# Designing a nanobody against nucleoid-associated protein GbCGDNIH1_0260

Target, nucleoid-associated protein GbCGDNIH1_0260: MKNLAGLMKQASQMQAKMGEMQAKLETVEAEGSAGAGMVTVTLNGKGDLRRLHIDPKLADPAETEMLEDLIVAAHNDAKKKIETMAAEEMQKVTGGLNLPAGMKLPF

Starting nanobody, numbered sequentially along the chain: EVQLVESGGGLVQPGGSLRLSCAASGRTSSIKIMGWYRQAPGKGRELVAGIIVSISATGYADSVKGRFTISRDNAKNTLYLQMNSLRPEDTAVYYCAFSRSALVGTNADSWDYWGQGTLVTVSS

Predicted complex (target, then binder):
């Protein structure tokens, strides 16, 4: 940027694009699974838990720790997919800028 | 330690059947989940079927539901995958995997023990 007016225009455009990215992340979803599909978790792009499905075969009071572990695994599976999606969206917003080394995305 | 050896792969025509075996040796009493993965040429590894040992509950990827059956013979310490109605897209190297923890999702890196793989080719 070679002048103040050009810098302010670029900053305004970046702010608008960040708003679009944040709004899109609320609507995109990813599903993670564990136990070969017996537990599934759906997260949105902001990490909100939208759905949890548990196969009735896992409804055993003696095996609650197993079910807890499967839920954690399914959540982590979904989170990994969401992180990939979010990184792709941030690349669309920052693709015209050089990010400083070590800069981390807020999600 | 646990060692896993797959067998039963081969060449089969579409619509055919194969039964894969995974012979386990060593200390298997702590294993909580067993499963089958496959890796087609140029693709990542895909979890195909799993079984939770303590309750014998089974699960399947959508792509194989109704065609594949996972089972085990505890006396022989062997895991099986019966594959029916095979399609060309089932062509892959098939791996069995065992884990001491239920903290495994679809991510292959989370499994403790792996076999060497057995090739299944479905082609006319």
């Amino acid at each position: 940027m070679k002048n103040l007016a050009g810098l302010m225009k670029q900053a305004s455009q970046m702010q608008a694009k960040m708003g679009e990215m944040q709004a899109k992340l609320e609507t995109v979803e990813a599903e993670g699974s564990a136990g070969a599909g017996m537990v599934t978790v759906t997260l949105n792009g902001k990490g909100d838990l939208r759905r949890l499905h548990i196969d009735p075969k896992l409804a055993d009071p003696a095996e609650t720790e197993m079910l807890e572990d499967l839920i954690v695994a399914a959540h982590n599976d979904a989170k990994k997919k969401i992180e990939t999606m979010a990184a792709e969206e941030m690349q669309k917003v920052t693709g015209g800028l050089n990010l400083p080394a070590g800069m981390k995305l807020p999600f | 330690e646990v060692q896993l050896v797959e067998s039963g792969g081969g060449l089969v025509q579409p619509g055919g059947s194969l039964r894969l075996s995974c012979a386990a040796s060593g200390r298997t009493s702590s294993i909580k989940i067993m499963g089958w993965y496959r890796q087609a040429p140029g693709k990542g590894r895909e979890l195909v079927a799993g079984i939770i040992v303590s309750i014998s509950a089974t699960g399947y990827a959508d792509s194989v539901k109704g065609r594949f059956t996972i089972s085990r013979d505890n006396a022989k310490n062997t895991l099986y995958l019966q594959m029916n109605s095979l399609r060309p897209e089932d062509t892959a190297v098939y791996y069995c995997a065992f884990s001491r923890s239920a903290l495994v999702g679809t991510n292959a890196d989370s499994w403790d023990y792996w076999g060497q793989g057995t090739l299944v080719t479905v082609s006319s």

All structures here are computed, and every effect on binding is a prediction drawn from them, not a measurement.

## Leu103Ile

Leu103Ile, in the nanobody's CDR3, is expected to hurt relative to the starting design, our initial reference. Leu103 rests against Asp69 and Val72 on a target helix, while the mutant cannot be placed reliably on the target. Isoleucine is the same size but branches closer to the backbone, which may suit this surface less well.

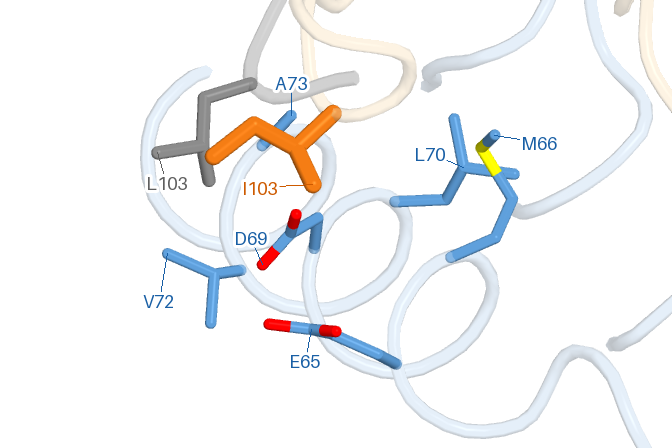
Leu103Ile laid onto the reference pose near target Asp69 and Val72, with the old side chain gray, the new one orange and target residues blue. Throughout, dashed lines are the polar contacts of just the one model drawn; a bond that most other predictions lack is treated as absent in the text.

## Ile33Trp

With Ile33Trp in CDR1, the mutant is expected to be a much weaker binder. Ile33 has no consistent target contact to lose, yet tryptophan leaves the binding mode uncertain. The likeliest reading is that there is too little room for its bulky double ring.

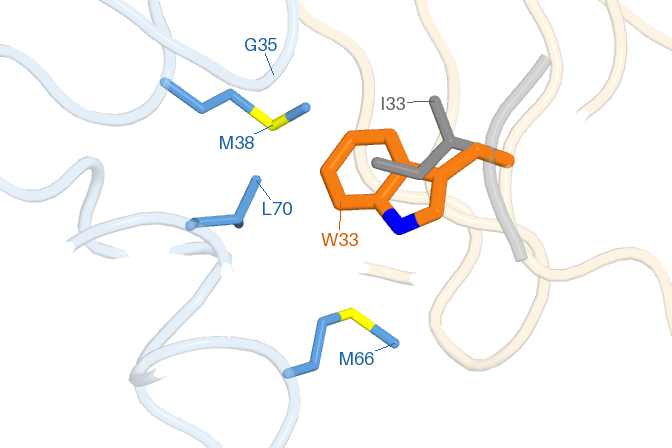
Ile33Trp with target Gly35, Met38, Met66 and Leu70.

## Ile33Met

Ile33Met ranks about level with the reference. Methionine just grazes Gly35 in a target loop, where isoleucine makes no lasting contact, and the nanobody's Thr106 stops leaning on target Asp77. A flexible chain seems easier to accommodate than tryptophan, but it earns nothing.

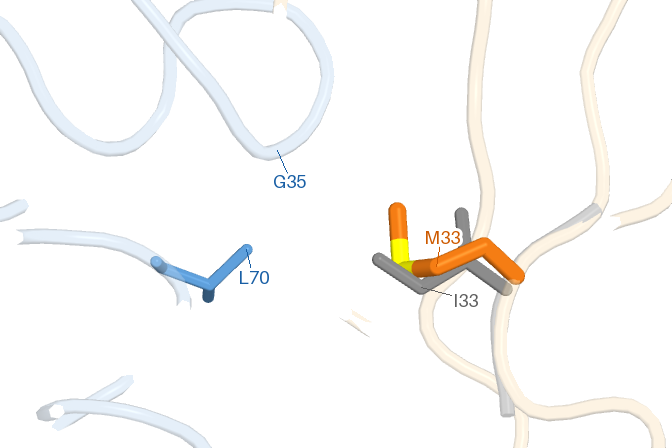
Ile33Met beside target Gly35 and Leu70.

## Thr58Leu

The CDR2 replacement Thr58Leu is expected to hurt. Thr58 forms a backbone hydrogen bond with target Lys57, and the mutant has no dependable pose. Leucine keeps the same backbone atoms, so the effect may be indirect: threonine's small, branched side chain could help hold this stretch in shape.

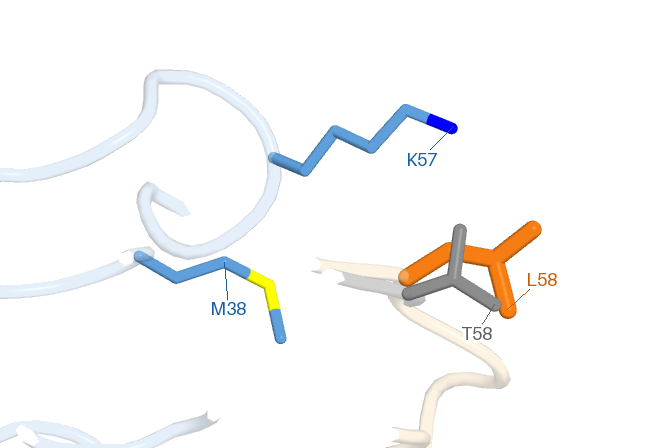
Thr58Leu near target Met38 and Lys57.

## Ala57Arg, Gly59Leu and Asn107Phe

Combining Ala57Arg and Gly59Leu in CDR2 with Asn107Phe in CDR3 ranks far lower. In the reference, Ala57 sits against target Met38, Gly59 skims Gly35, Ala36 and Met38, and Asn107 brushes Lys80. The mutant's placement is unresolved. All three replacements add bulk, so crowding is plausible, though none can be singled out.

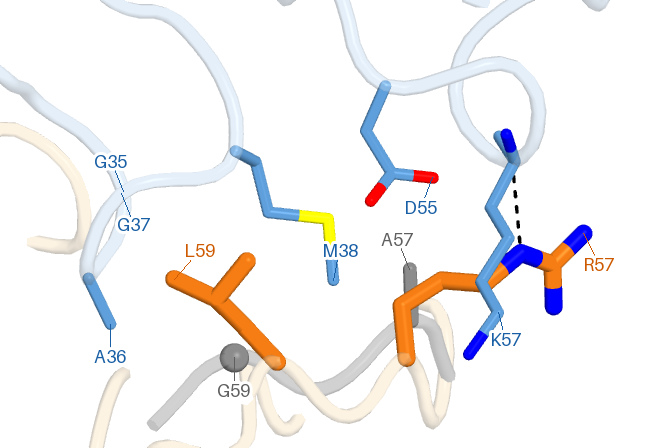
Gly59Leu and Ala57Arg with target Gly35, Ala36, Met38 and Lys57.

## Ile52Val, Ile55Met and Leu103Val

Ile52Val and Ile55Met in CDR2, together with Leu103Val, are expected to make little difference. Val52 keeps target Met66 but loses Met38, and Met55 covers Leu58 and Glu63 as isoleucine does. Val103 holds on to Asp69 and trades Val72 for Ala73, while the nanobody's Ala102 loses target Leu70. The side chains stay hydrophobic and much of the packing survives, which may explain the tie.

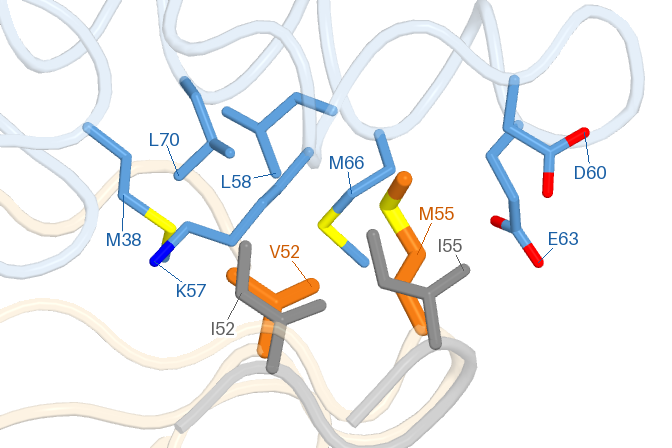
Ile55Met and Ile52Val near target Met38, Leu58, Glu63 and Met66.

## Leu103Val

On its own, Leu103Val ranks lower. Leucine's contacts with target Asp69 and Val72 give way to an uncertain pose. Both valine and isoleucine branch at the beta carbon, and both fare poorly as single replacements, suggesting a preference for leucine's shape. That preference appears to depend on context, since the preceding triple mutant tolerates valine for reasons the contacts don't reveal.

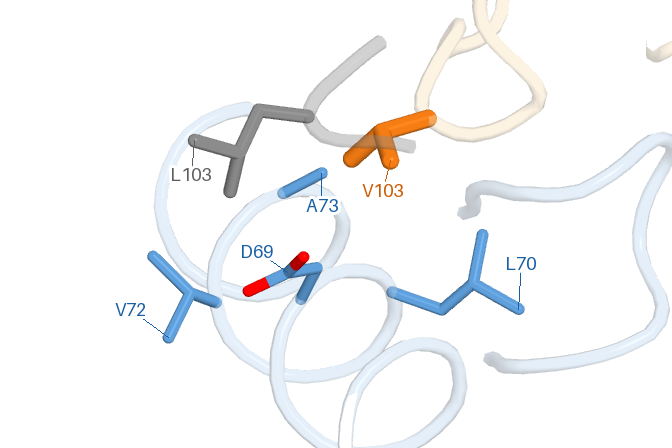
Leu103Val beside target Asp69, Leu70, Val72 and Ala73.

## Lys32Met, Thr58Tyr and Ala102Arg

The mutant carrying Lys32Met, Thr58Tyr and Ala102Arg is expected to be a weaker binder. These replacements span all three CDRs: Lys32 lies against target Met66, Thr58 bonds through its backbone to Lys57, and Ala102 touches Met66 and Leu70. No convincing complex emerges. The result echoes Thr58Leu, but either of the other replacements could be responsible too.

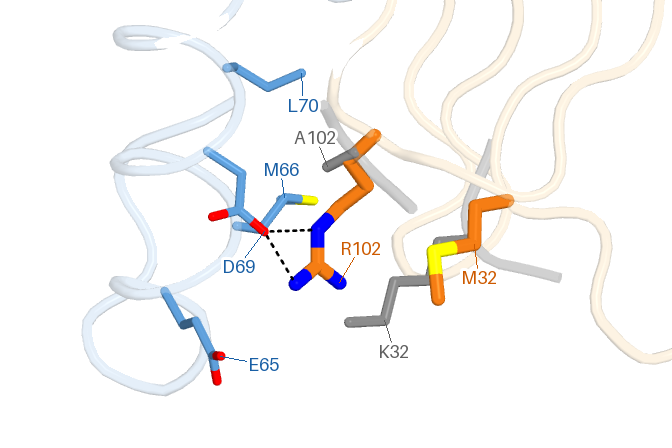
Ala102Arg and Lys32Met with target Glu65, Met66, Asp69 and Leu70.

## Ser54Leu, Ala102Ser and Leu103His

Together, Ser54Leu, Ala102Ser and Leu103His are expected to hurt, and the model cannot settle on a pose. Leucine removes the hydroxyl through which CDR2's Ser54 bonds to target Glu63. The other two replacements add polarity where the nanobody meets target Met66, Leu70 and Val72. Either mismatch could matter, and this mutant doesn't separate them.

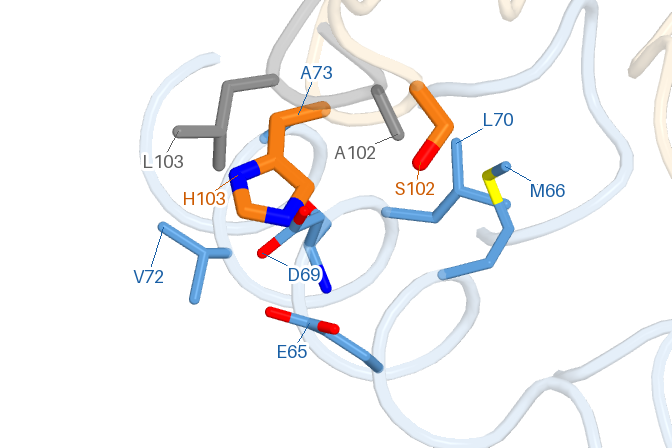
Leu103His and Ala102Ser laid onto the reference pose near target Met66, Asp69, Leu70 and Val72.

## Ile33Val

Ile33Val leaves the ranking essentially unchanged, although the pose shifts. Valine makes only glancing contact with target Ala36. The nanobody's Ile52 now meets Gly35, Ala102 forms a backbone hydrogen bond with that same glycine, and Leu103 reaches Leu70. In exchange, the nanobody loses Ser54's bond to Glu63, Ile55's contact with Leu58 and framework Tyr60's backbone bond to Ala36. Gains and losses apparently cancel.

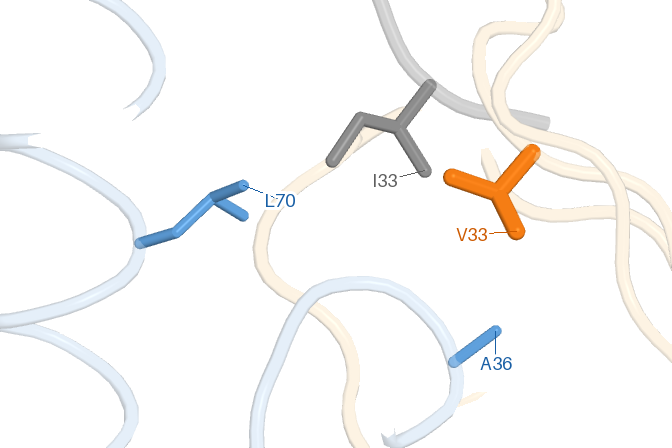
Ile33Val near target Ala36 and Leu70.

## Ile55Val

No real change is expected from Ile55Val. The shorter side chain gives up target Leu58, retains Glu63 and picks up Asp60 and Met66. Along with the earlier methionine, this suggests that position 55 accepts several aliphatic shapes.

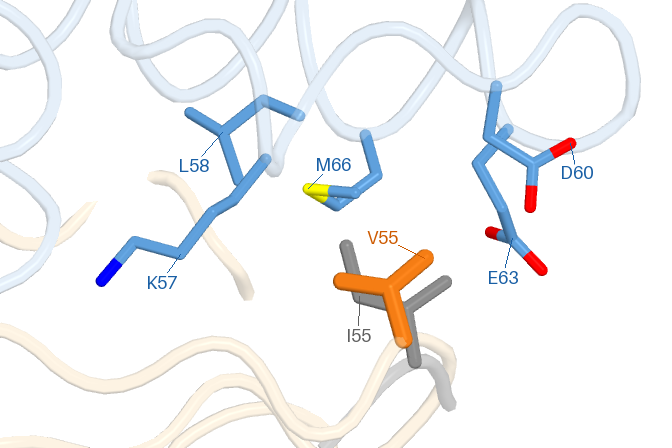
Ile55Val among target Leu58, Asp60, Glu63 and Met66.

## Ser54Ala

Ser54Ala ranks lower than the reference, which is still the starting design. Alanine remains in contact with target Glu63 but cannot donate serine's hydrogen bond. Since only the hydroxyl is removed, this is fairly direct evidence that the acidic group favors a polar partner.

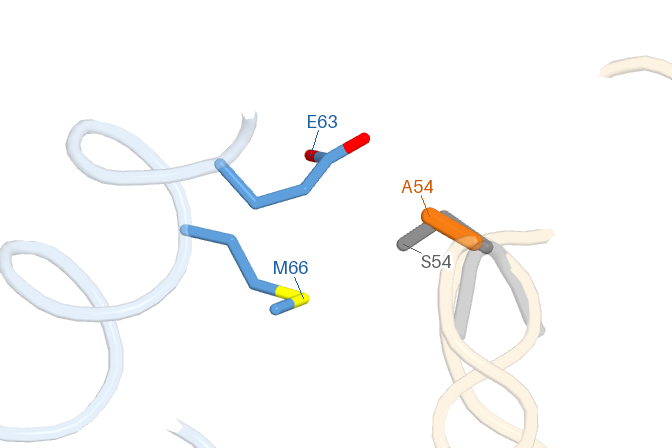
Ser54Ala next to target Glu63 and Met66.

## Ser54Lys

Ser54Lys is expected to help, and it becomes the new reference. Serine's hydrogen bond to target Glu63 gives way to a salt bridge, and the lysine chain lies along Glu63 and Met66. A positive tip on a hydrocarbon stalk plausibly suits an acid beside a methionine.

Elsewhere, the nanobody's Ile33 meets target Gly35, Val104 gains a backbone hydrogen bond to Gly35, and Leu103 exchanges Val72 for Leu70. Tyr60's bond to Ala36 disappears and Ala102 eases away from Leu70, so the gain may involve more than the charge pair.

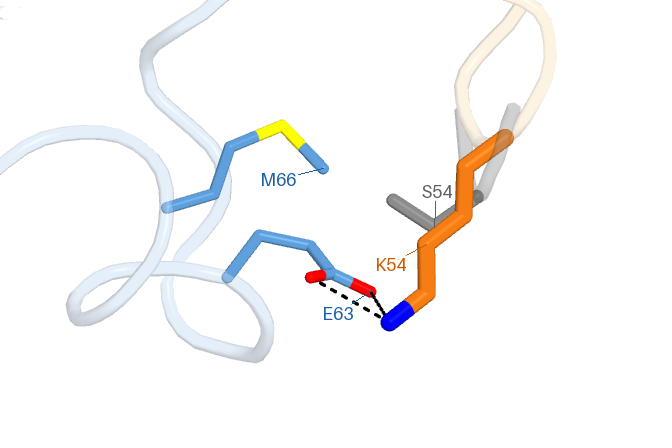
Ser54Lys with target Glu63 and Met66.

## Ala102Gln

Adding Ala102Gln gives what is expected to be a stronger binder, so the reference now carries both Lys54 and Gln102. Alanine only brushes target Gly35 and Leu70, whereas Gln102 forms a backbone-to-backbone hydrogen bond with Gly35. The nanobody's Ile55 also gains Met66. The new bond doesn't use the side-chain amide, so glutamine may act by seating CDR3 better.

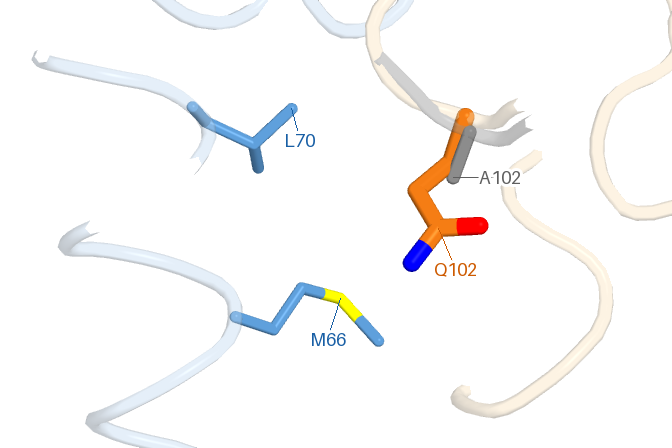
Ala102Gln near target Met66 and Leu70.

## Ser110Gln

Ser110Gln, further along CDR3, is expected to hurt. Neither residue holds a contact with the target, but the pose moves. The nanobody's Ile33 leaves target Gly35 and Ala36, and Gln102 swaps its backbone bond to Gly35 for a hydrogen bond to Asp69. Its Ala57 regains Met38, and Tyr60 recovers the bond to Ala36. Loosening around Gly35 may be the cost, though the contacts don't show how position 110 causes it.

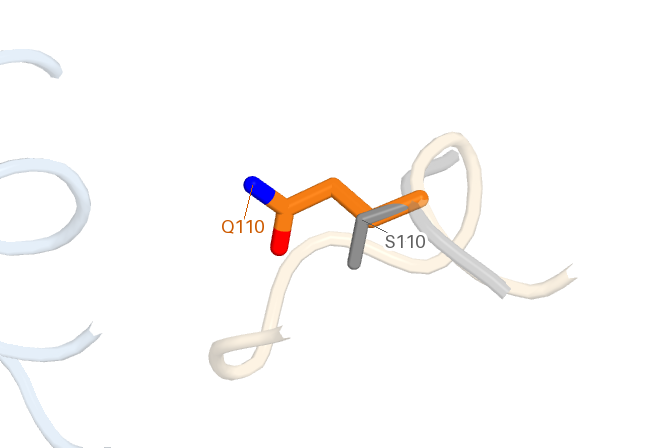
Ser110Gln with the old binder laid onto the new pose, and no target residue close enough to draw.

## Ile33Thr, Ile55Tyr and Gly105Val

A large drop in rank follows Ile33Thr, Ile55Tyr and Gly105Val together. In the reference, Ile33 nestles against target Gly35 and Ala36, Ile55 covers Glu63 and Met66, and CDR3's Gly105 runs lightly along target Ser33 through Gly37. The mutant finds no trustworthy pose. Added polarity at 33, a large ring at 55 and lost glycine flexibility at 105 are all possible causes.

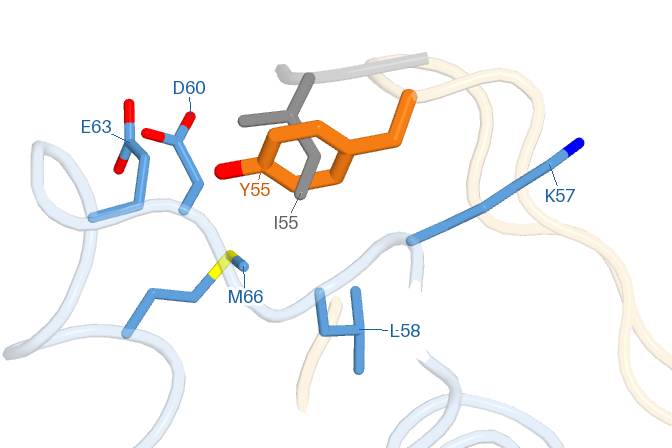
Ile55Tyr with target Leu58, Asp60, Glu63 and Met66.

## Val104Ala, Thr106Val and Ser110Gln

The CDR3 combination of Val104Ala, Thr106Val and Ser110Gln ranks higher, and all three are carried forward. Ala104 preserves valine's backbone hydrogen bonds with target Gly35 and Ala36. Val106 keeps the backbone bond to target Ser33, replacing threonine's additional hydrogen bond with close packing. Gln110 again stays clear of the target, while the nanobody's Asn107 gains a hydrogen bond to Asp77.

Ser110Gln alone ranks lower against this same reference, so the benefit probably comes from the other replacements or from the combination. Their individual shares are unknown.

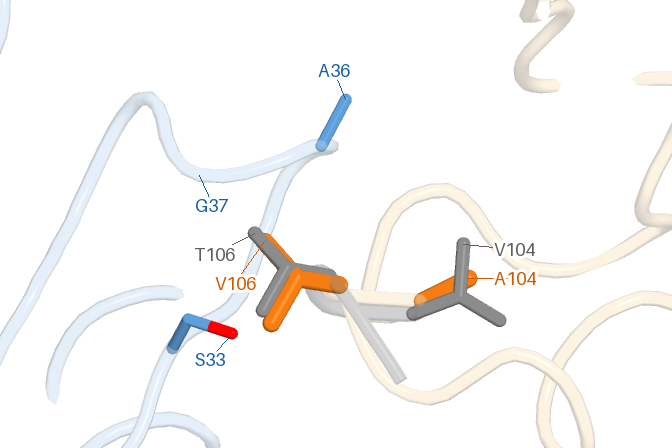
Val104Ala and Thr106Val beside target Ser33, Ala36 and Gly37.

## The resulting design

The best design overall carries Ser54Lys, Ala102Gln, Val104Ala, Thr106Val and Ser110Gln. It ranks far higher than the start, and its interface is predicted with confidence.

Final nanobody: EVQLVESGGGLVQPGGSLRLSCAASGRTSSIKIMGWYRQAPGKGRELVAGIIVKISATGYADSVKGRFTISRDNAKNTLYLQMNSLRPEDTAVYYCAFSRSQLAGVNADQWDYWGQGTLVTVSS

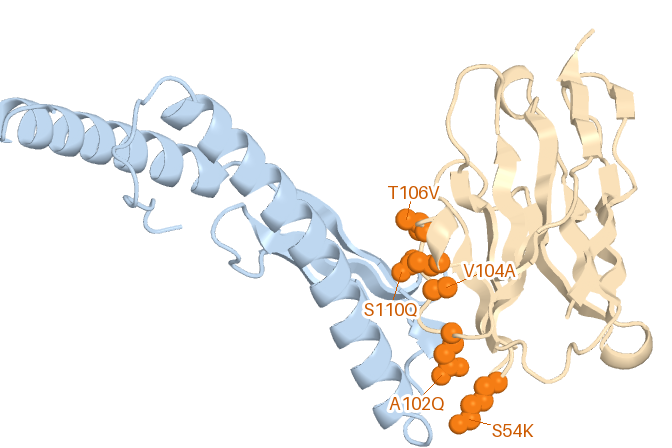
The whole final complex, with the target pale blue, the nanobody pale orange and side chains that differ from the start as orange spheres.

## What this target wants from a binder

The predictions favor a CDR3 whose backbone follows the target's Ser33 to Ala36 segment. The nanobody's Gln102, Ala104 and Val106 supply those hydrogen bonds, so their side chains probably matter through the loop shape they allow. Its Ile33, framework Leu47 and Trp111 add hydrophobic cover at target Ala36.

In CDR2, the clearest preference is lysine at 54, pairing with target Glu63. Aliphatic side chains suit position 52, against Met38, and position 55, against Glu63 and Met66. Threonine is favored at 58, which bonds through its backbone to target Lys57. Along the target helix, the models favor leucine at nanobody position 103, over Asp69, Leu70 and Ala73, with Asn107 offering a polar partner to Asp77.

The predictions argue against tryptophan at nanobody position 33, alanine at 54, leucine at 58 and a lone beta-branched replacement at 103. Extra bulk at 57, 59 or 105 is suspect, but appears only in combinations. Finally, they favor judging replacements in context, since Val103 and Gln110 each fare differently alone and in company.